# Shaping a minibinder against an Fe2OG dioxygenase domain

A loop phenylalanine, lying between a tryptophan and a pair of histidines in the sequence, marks the site on the Fe2OG dioxygenase domain-containing protein of Emiliania huxleyi that a 77-residue minibinder is designed to cover. All structures here are modeled, so every effect on binding is a prediction rather than a measurement.

Target sequence: MEMPAAGSSPDSVDGLAEHQLDFRDLDALTSLIGHEAVTRLKQLPTEFARLKPRAKGLGGRASALRVSSVFVRRYTADTRPWFMFHHDVPPLTANVALAGDCCHEGGRLLGLFANAVQLVEREEGEVTVHAKGLLHGVTRMRSGVRYSLIIFYREREGVRSFVDGDEE

Starting binder: VKREDVTFRFNEDESEEEREEIEDEILEVVKDFPKRFRVLALDSDIDEDEIDEVVEYANKKYKPPLENEKGVKVKKN

Predicted starting complex, target first:
């Protein structure tokens, strides 16, 4: 486990300050939300593939994806007030709305799909799942607090074999 | 959940007490996890070769993103 230096911990994408809580592993998350919820989160790659069978970069590889990171990102008008347009590095990302968008002003997910920038408003418990190629951002927070539980999924590079010298 | 099981990124000008309060706030929100959730699968058909150009263009034109960005087409030409 590596801790950033005290003070601002700029996000690698846009350099804005964070309020971000990273979980060490799924056991830590399970202790808070239970096995049933964690199992559901682990199944999201398969469900995404079922819903979007033609998604680029995933094809038949959804079964190889495993949770690689779990964290909460906290937005306020003063800290992490927006997120610039970007694509994620991991093949698949899930974002759980821990509270509905009605609980804050601003802080709306924008995503580029269907030939336009789409605004995606979410109720508590709605989970957006997207592949790496989705350009997205979060609009400026004006008041209140936005909490997203974010899960990154990656192929487990070293789990298959250590004899090949794979790492990760 | 023990403190060693999480890592909090915070602002340097926040006191230790403020940092702990925000950390606890986040943990309480997570603990009250939604019992049911609905999956919204989102996918773009932008070619992988074009992603970086599209990102650069979008951020040049629309930074920070605003809610009035809805419905604006991204131009590649």
């Amino acid at each position: 486990m590596e801790m950033p230096a005290a003070g601002s911990s700029p996000d690698s994408v846009d350099g804005l300050a964070e309020h971000q809580l990273d979980f060490r592993d799924l056991d830590a998350l399970t202790s808070l939300i239970g096995h049933e919820a964690v199992t559901r989160l682990k199944q999201l790659p398969t469900e995404f593939a079922r819903l979007k069978p033609r998604a680029k970069g995933l094809g038949g590889r959804a079964s190889a994806l495993r949770v690689s990171s779990v964290f909460v990102r906290r937005y306020t008008a003063d800290t992490r007030p927006w997120f610039m347009f970007h694509h994620d590095v991991p093949p698949l990302t899930a974002n759980v709305a821990l509270a509905g968008d009605c609980c804050h002003e601003g802080g709306r997910l924008l995503g580029l799909f269907a030939n336009a920038v789409q605004l995606v408003e979410r109720e508590e418990g709605e989970v957006t799942v997207h592949a790496k190629g989705l350009l997205h951002g979060v609009t400026r927070m004006r008041s209140g607090v936005r909490y997203s539980l974010i899960i990154f999924y990656r192929e487990r590079e070293g789990v298959r074999s250590f004899v090949d010298g794979d790492e990760e | 959940v023990k403190r060693e099981d999480v890592t909090f990124r915070f602002n340097e000008d926040e006191s230790e007490e403020e940092r702990e309060e925000i950390e606890d706030e986040i943990l309480e929100v997570v603990k009250d996890f939604p019992k049911r959730f609905r999956v919204l699968a989102l996918d773009s058909d932008i070619d992988e070769d074009e992603i970086d150009e599209v990102v650069e263009y979008a951020n040049k034109k629309y930074k920070p993103p605003l809610e009035n960005e809805k419905g604006v087409k991204v131009k590649k030409n």

That phenylalanine, target F85, meets the binder's second helix. The binder's first helix lies against target L21 and R74, its first strand pairs with target Q20 and D22, and its second strand pairs with target G125, V127 and V129. Each trial mutates the parent, meaning the best binder so far.

## Trial 1

F10->Y, L66->F and K75->I alter binder loops. F10 touches target A6, L66 grazes target L110 and T139, and K75 has no stable partner.

The combination is predicted to be neutral and is set aside. Y10 makes a backbone hydrogen bond with target G7, F66 reaches target M84 and F85, and I75 meets target F113, so a broader interface need not rank better.

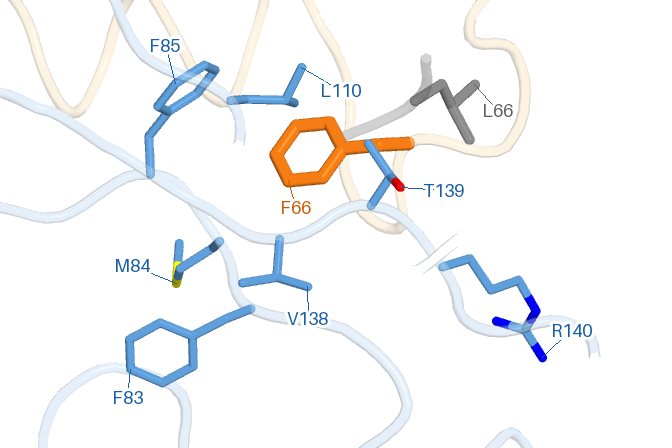
Binder L66->F near target M84, F85 and L110, with the old side chain gray, the new one orange and target residues blue. Each close-up shows one of several predicted models, with close polar atoms joined by dashes; the text follows the consensus of the predictions, so the two can differ.

## Trial 2

Binder F37->I, L40->K and D43->E span the second strand and its flanking loops. F37 rests on target R40, L41 and V127, L40 on target E126 and T128, and D43 on target K52 and A55.

The ranking hardly moves, and the parent stays. Binder K40 gains a salt bridge to target E126 while binder R38 loses its own, and I37 leaves target L41. Gains and losses may cancel.

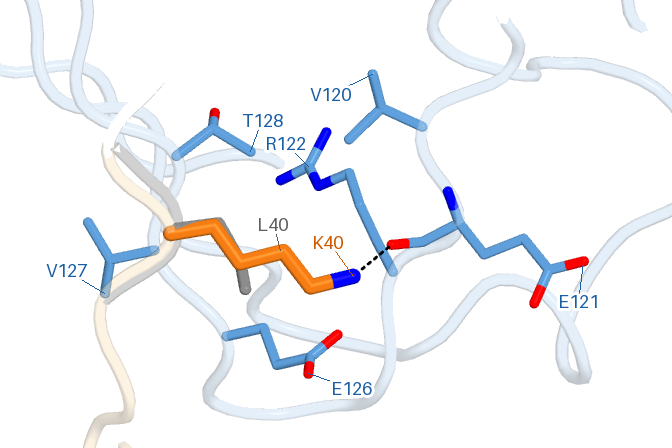
Binder L40->K beside target E121, E126 and T128.

## Trial 3

D43->E returns with D47->S and G71->A, all in binder loops. D43 contacts target K52 and A55, D47 has no lasting contact, and G71 skims target V117.

Predicted binding is essentially unchanged, leaving the parent in place. E43 keeps the same charge and partners, while S47 and A71 remain peripheral, which probably explains the tolerance.

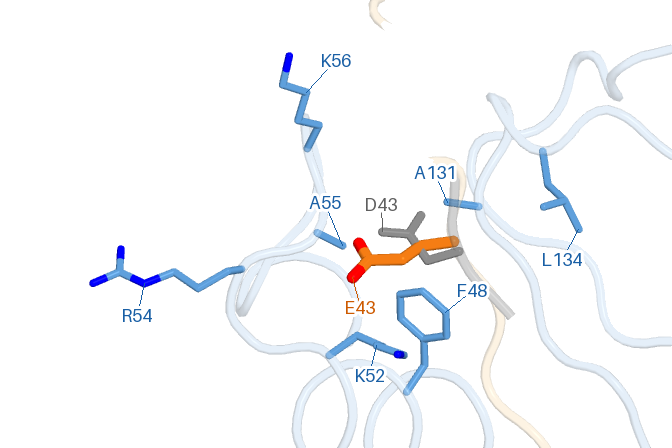
Binder D43->E near target K52 and A55.

## Trial 4

The binder mutations are E4->Y, V6->I and D47->F. E4 has a backbone hydrogen bond to target R24, first-strand V6 lies against target L21 and F23, and D47 is unengaged.

This variant is predicted to bind more weakly and is dropped. Y4 trades the hydrogen bond for packing, I6 keeps its partners, and F47 reaches target K56. Binder L27 loses target F23, possibly through crowding, but no mutation is isolated.

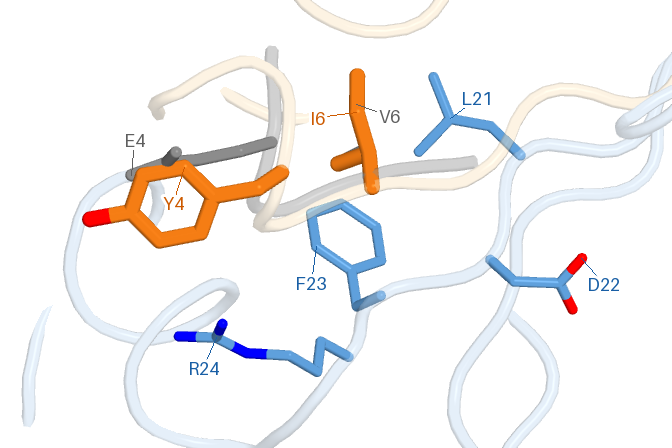
Binder V6->I and E4->Y along target L21, F23 and R24.

## Trial 5

R38->L and L42->Y change the binder's second strand, and V72->M a loop. R38 forms a salt bridge with target E126, L42 sits against target F113, T128 and L134, and V72 brushes target V117.

The design ranks alongside the parent, which is retained. L38 gives up the salt bridge, Y42 adds a backbone bond to target A131, and M72 contacts target V117 and L119. Preserved strand pairing may cushion these changes.

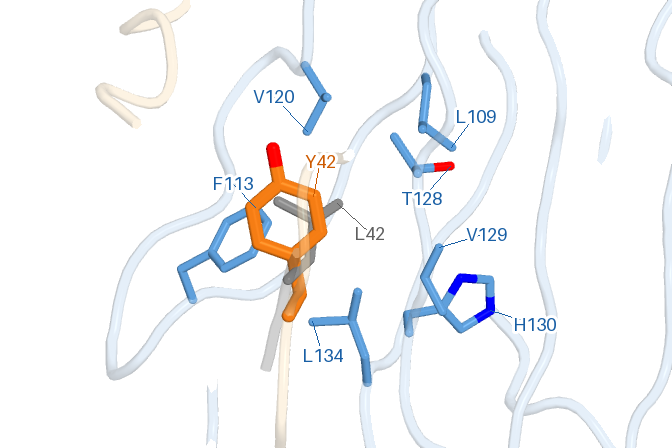
Binder L42->Y among target F113, V120 and T128.

## Trial 6

Binder I22->V, L42->F and D52->N come next. First-helix I22 touches target H19 and R74, L42 occupies the patch around target F113, and second-helix D52 just reaches target H87.

No real change in binding is predicted, so the parent continues. V22 and N52 behave like their predecessors, and F42 adds target V120. This patch seems to accept either leucine or an aromatic ring.

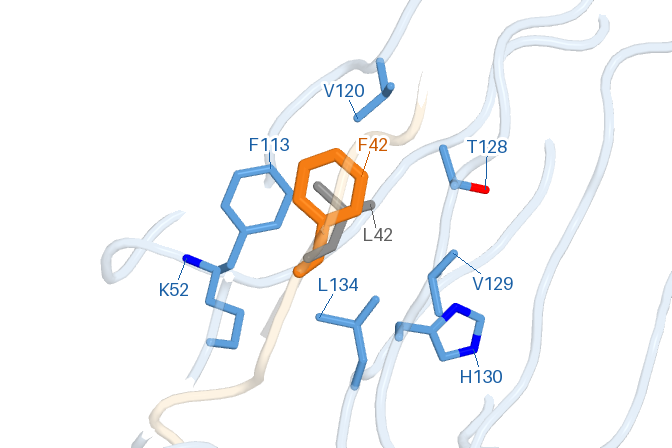
Binder L42->F beside target F113, V120 and L134.

## Trial 7

The binder loops receive E4->N, D43->N and L66->Y. E4 bonds to target R24, D43 meets target K52 and A55, and L66 lightly touches target L110 and T139.

The set is predicted to be neutral and is not kept. N4 loosens from target R24, N43 retains its contacts, and Y66 hydrogen-bonds to the backbone of target F85. Charge at binder position 43 appears dispensable.

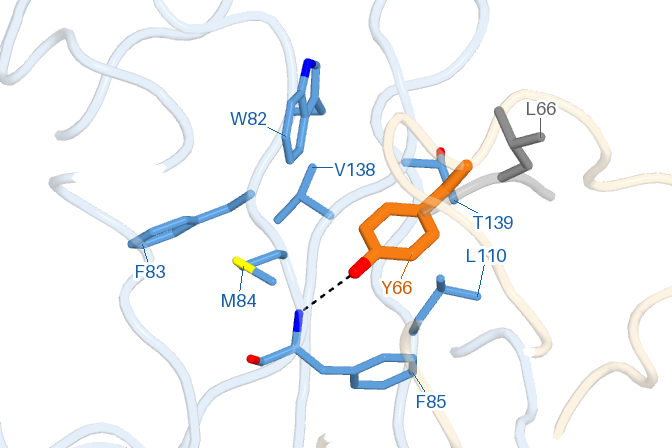
Binder L66->Y near target M84, F85 and T139.

## Trial 8

This trial combines binder I26->L, L40->F and N59->H. First-helix I26 contacts target L21, V72 and R74, L40 covers target E126 and T128, and second-helix N59 bonds to the backbone of target F85.

It ranks level with the parent, which stands. L26 exchanges target V72 for Y147, F40 preserves the strand pairing, and H59 still touches target F85 without the hydrogen bond, suggesting that bond is not essential.

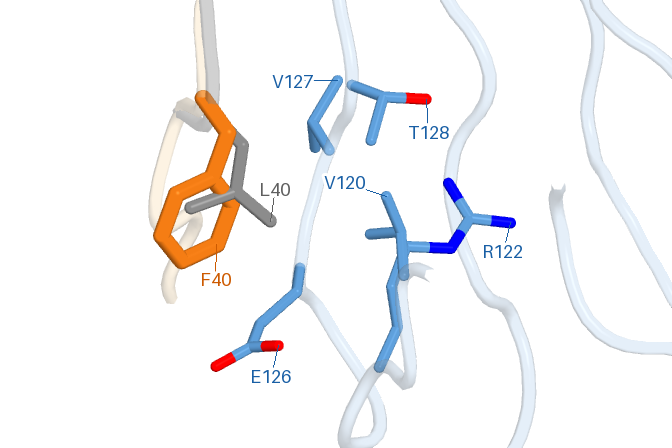
Binder L40->F over target E126, V127 and T128.

## Trial 9

Binder N11->L, N59->V and K73->F replace polar side chains. Loop residue N11 hydrogen-bonds to target T79, N59 to target F85, and K73 lacks a steady partner.

Predicted affinity stays about the same, and the parent remains. L11 lies against target A17, H19 and T79, V59 only grazes target F85, and F73 stays unengaged. New packing may offset the lost hydrogen bonds.

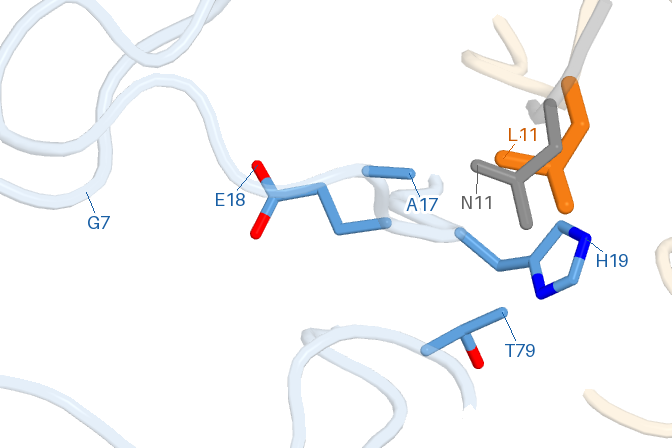
Binder N11->L beside target A17, H19 and T79.

## Trial 10

F8->H and V39->F alter the binder's strands, and V54->I its second helix. F8 covers target H19, Q20 and L21, V39 meets target E47 and L51, and V54 skims target L112 and L135.

The variant ranks worse and is discarded. H8 retains only faint contact, F39 spreads to target L44, F48 and V129, and I54 remains marginal. Lost hydrophobic packing at binder position 8 is a plausible cause, as is excess bulk at 39.

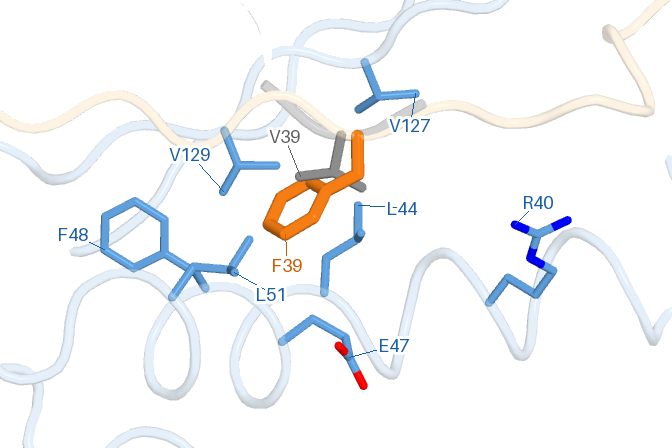
Binder V39->F among target L44, E47, F48 and L51.

## Trial 11

Binder F10->Y and L66->F recur, now with E48->L in the second helix. F10 touches target A6, while E48 only brushes target K56 and L66 target L110 and T139.

The design is predicted to bind more tightly and becomes the parent. L48 rests against target K56 and K132, F66 nestles among target M84, F85, L110, V138 and T139, and Y10 makes little contact. Added nonpolar packing probably helps, although Y10 and F66 belong to a neutral set in trial 1, and no mutation is tested alone.

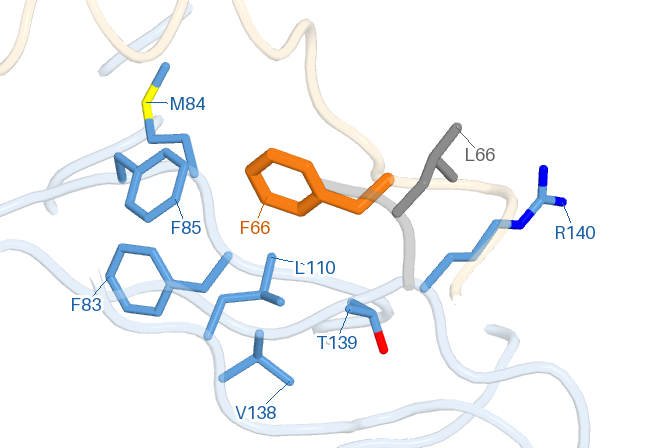
Binder L66->F among target M84, F85, L110 and V138.

## Trial 12

P34->L, L48->A and V55->T modify the new parent. Loop residue P34 lies by target E124 and G125, L48 against target K56 and K132, and second-helix V55 against target H86 and L135.

Together they are predicted to be neutral and are not adopted. L34 makes a backbone hydrogen bond to target E124, T55 keeps target L135, and A48 loses contact. This argues against crediting L48 packing alone for the preceding gain.

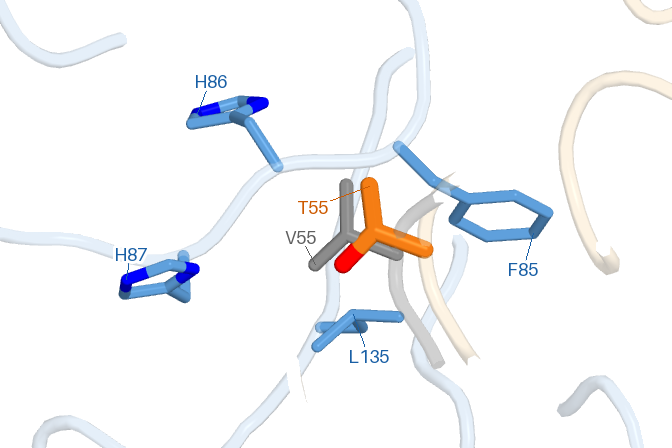
Binder V55->T near target H86 and L135.

## Trial 13

The binder takes E14->Q, A41->E and N59->S. Loop residue E14 hydrogen-bonds to target H19, second-strand A41 tucks against target F48, L51 and K52, and N59 bonds to target F85.

The combination is predicted to be strongly deleterious, so the parent is kept. E41 brings a carboxylate into a largely hydrophobic spot near the like-charged target E47. Charge burial and repulsion are likely costs, but Q14 and S59 also lose their hydrogen bonds and may contribute.

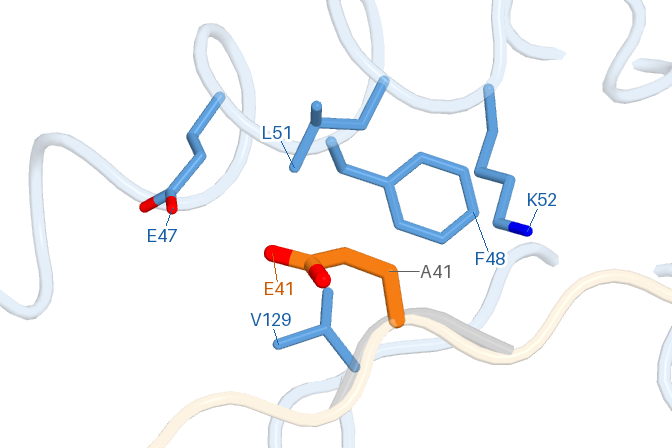
Binder A41->E beside target E47, F48 and L51.

## Trial 14

Binder E23->L, L40->F and Y62->N involve both helices and the second strand. E23 touches target L21, L40 target E126 and T128, and Y62 target F85 and V117.

This design ranks better and replaces the parent. L23 stays on target L21, F40 keeps target E126 and the strand pairing, and N62 retains target F85. Leucine plausibly suits a hydrophobic neighbor better than glutamate does, though the contacts do not establish which mutation matters.

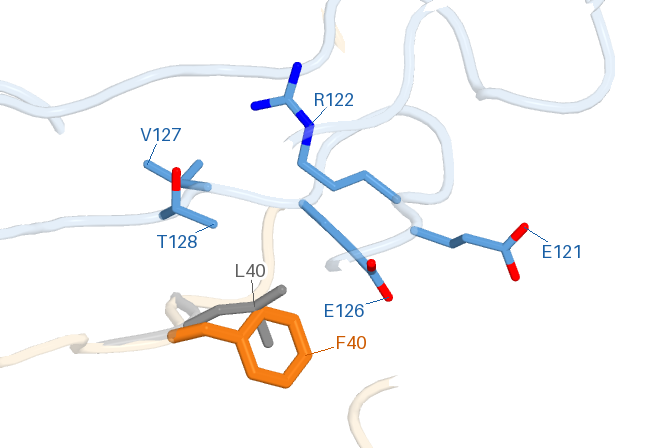
Binder L40->F beside target R122, E126 and T128.

## Trial 15

The binder mutations are R3->M, F33->W and A58->F. R3 has no stable contact, loop residue F33 fills a pocket of target I33, A37, L41, V96, L98 and L149, and second-helix A58 meets target F85.

The variant is predicted to bind more weakly and is not retained. M3 reaches target P4, W33 finds no new partners, and F58 adds target L112 and V117. The larger rings may strain the fit, but the contacts leave the cause unresolved.

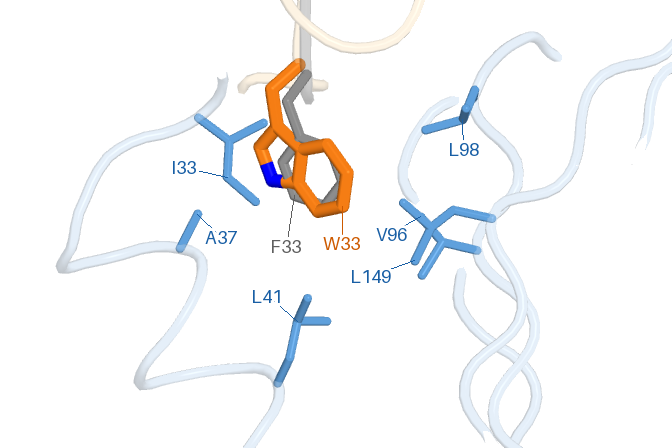
Binder F33->W among target I33, L41, V96 and L149.

## What the target wants from a binder

The best design comes from trial 14 and ranks far better than the start, with a confidently predicted interface. It carries F10->Y, E23->L, L40->F, E48->L, Y62->N and L66->F.

Final binder: VKREDVTFRYNEDESEEEREEILDEILEVVKDFPKRFRVFALDSDIDLDEIDEVVEYANKKNKPPFENEKGVKVKKN

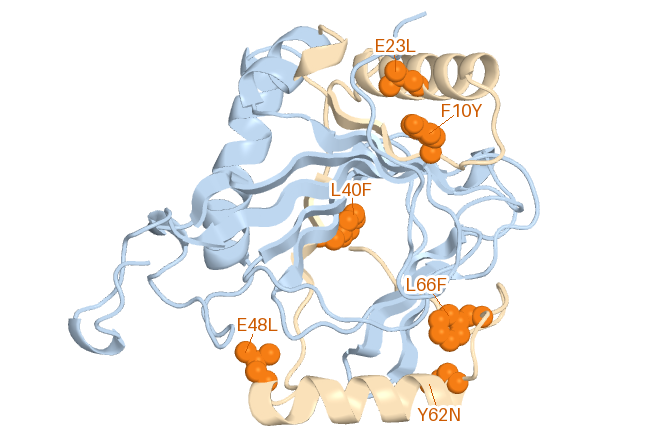
The final complex, with the target pale blue, the binder pale orange and side chains that differ from the start as orange spheres.

The predictions favor a binder that pairs its strands with the target backbone at Q20 to R24 and G125 to V129, then surrounds those pairings with hydrophobic side chains. Binder V6, F8, L23 and I26 cover target L21, binder F33 fills the pocket around target V96, and binder F66 packs beside target F85. Salt bridges join binder D5 to target R24 and binder E25 to target R74. Binder positions 40, 42 and 43 tolerate several side chains, and the retained mutations are supported only as groups.

The predictions also favor keeping binder position 41 small and uncharged, position 8 hydrophobic, and positions 6, 33, 39 and 58 at their starting size, although each preference is inferred from combined mutations. The changes to avoid are extra bulk where packing already exists and, above all, an acidic side chain beside target E47 and F48.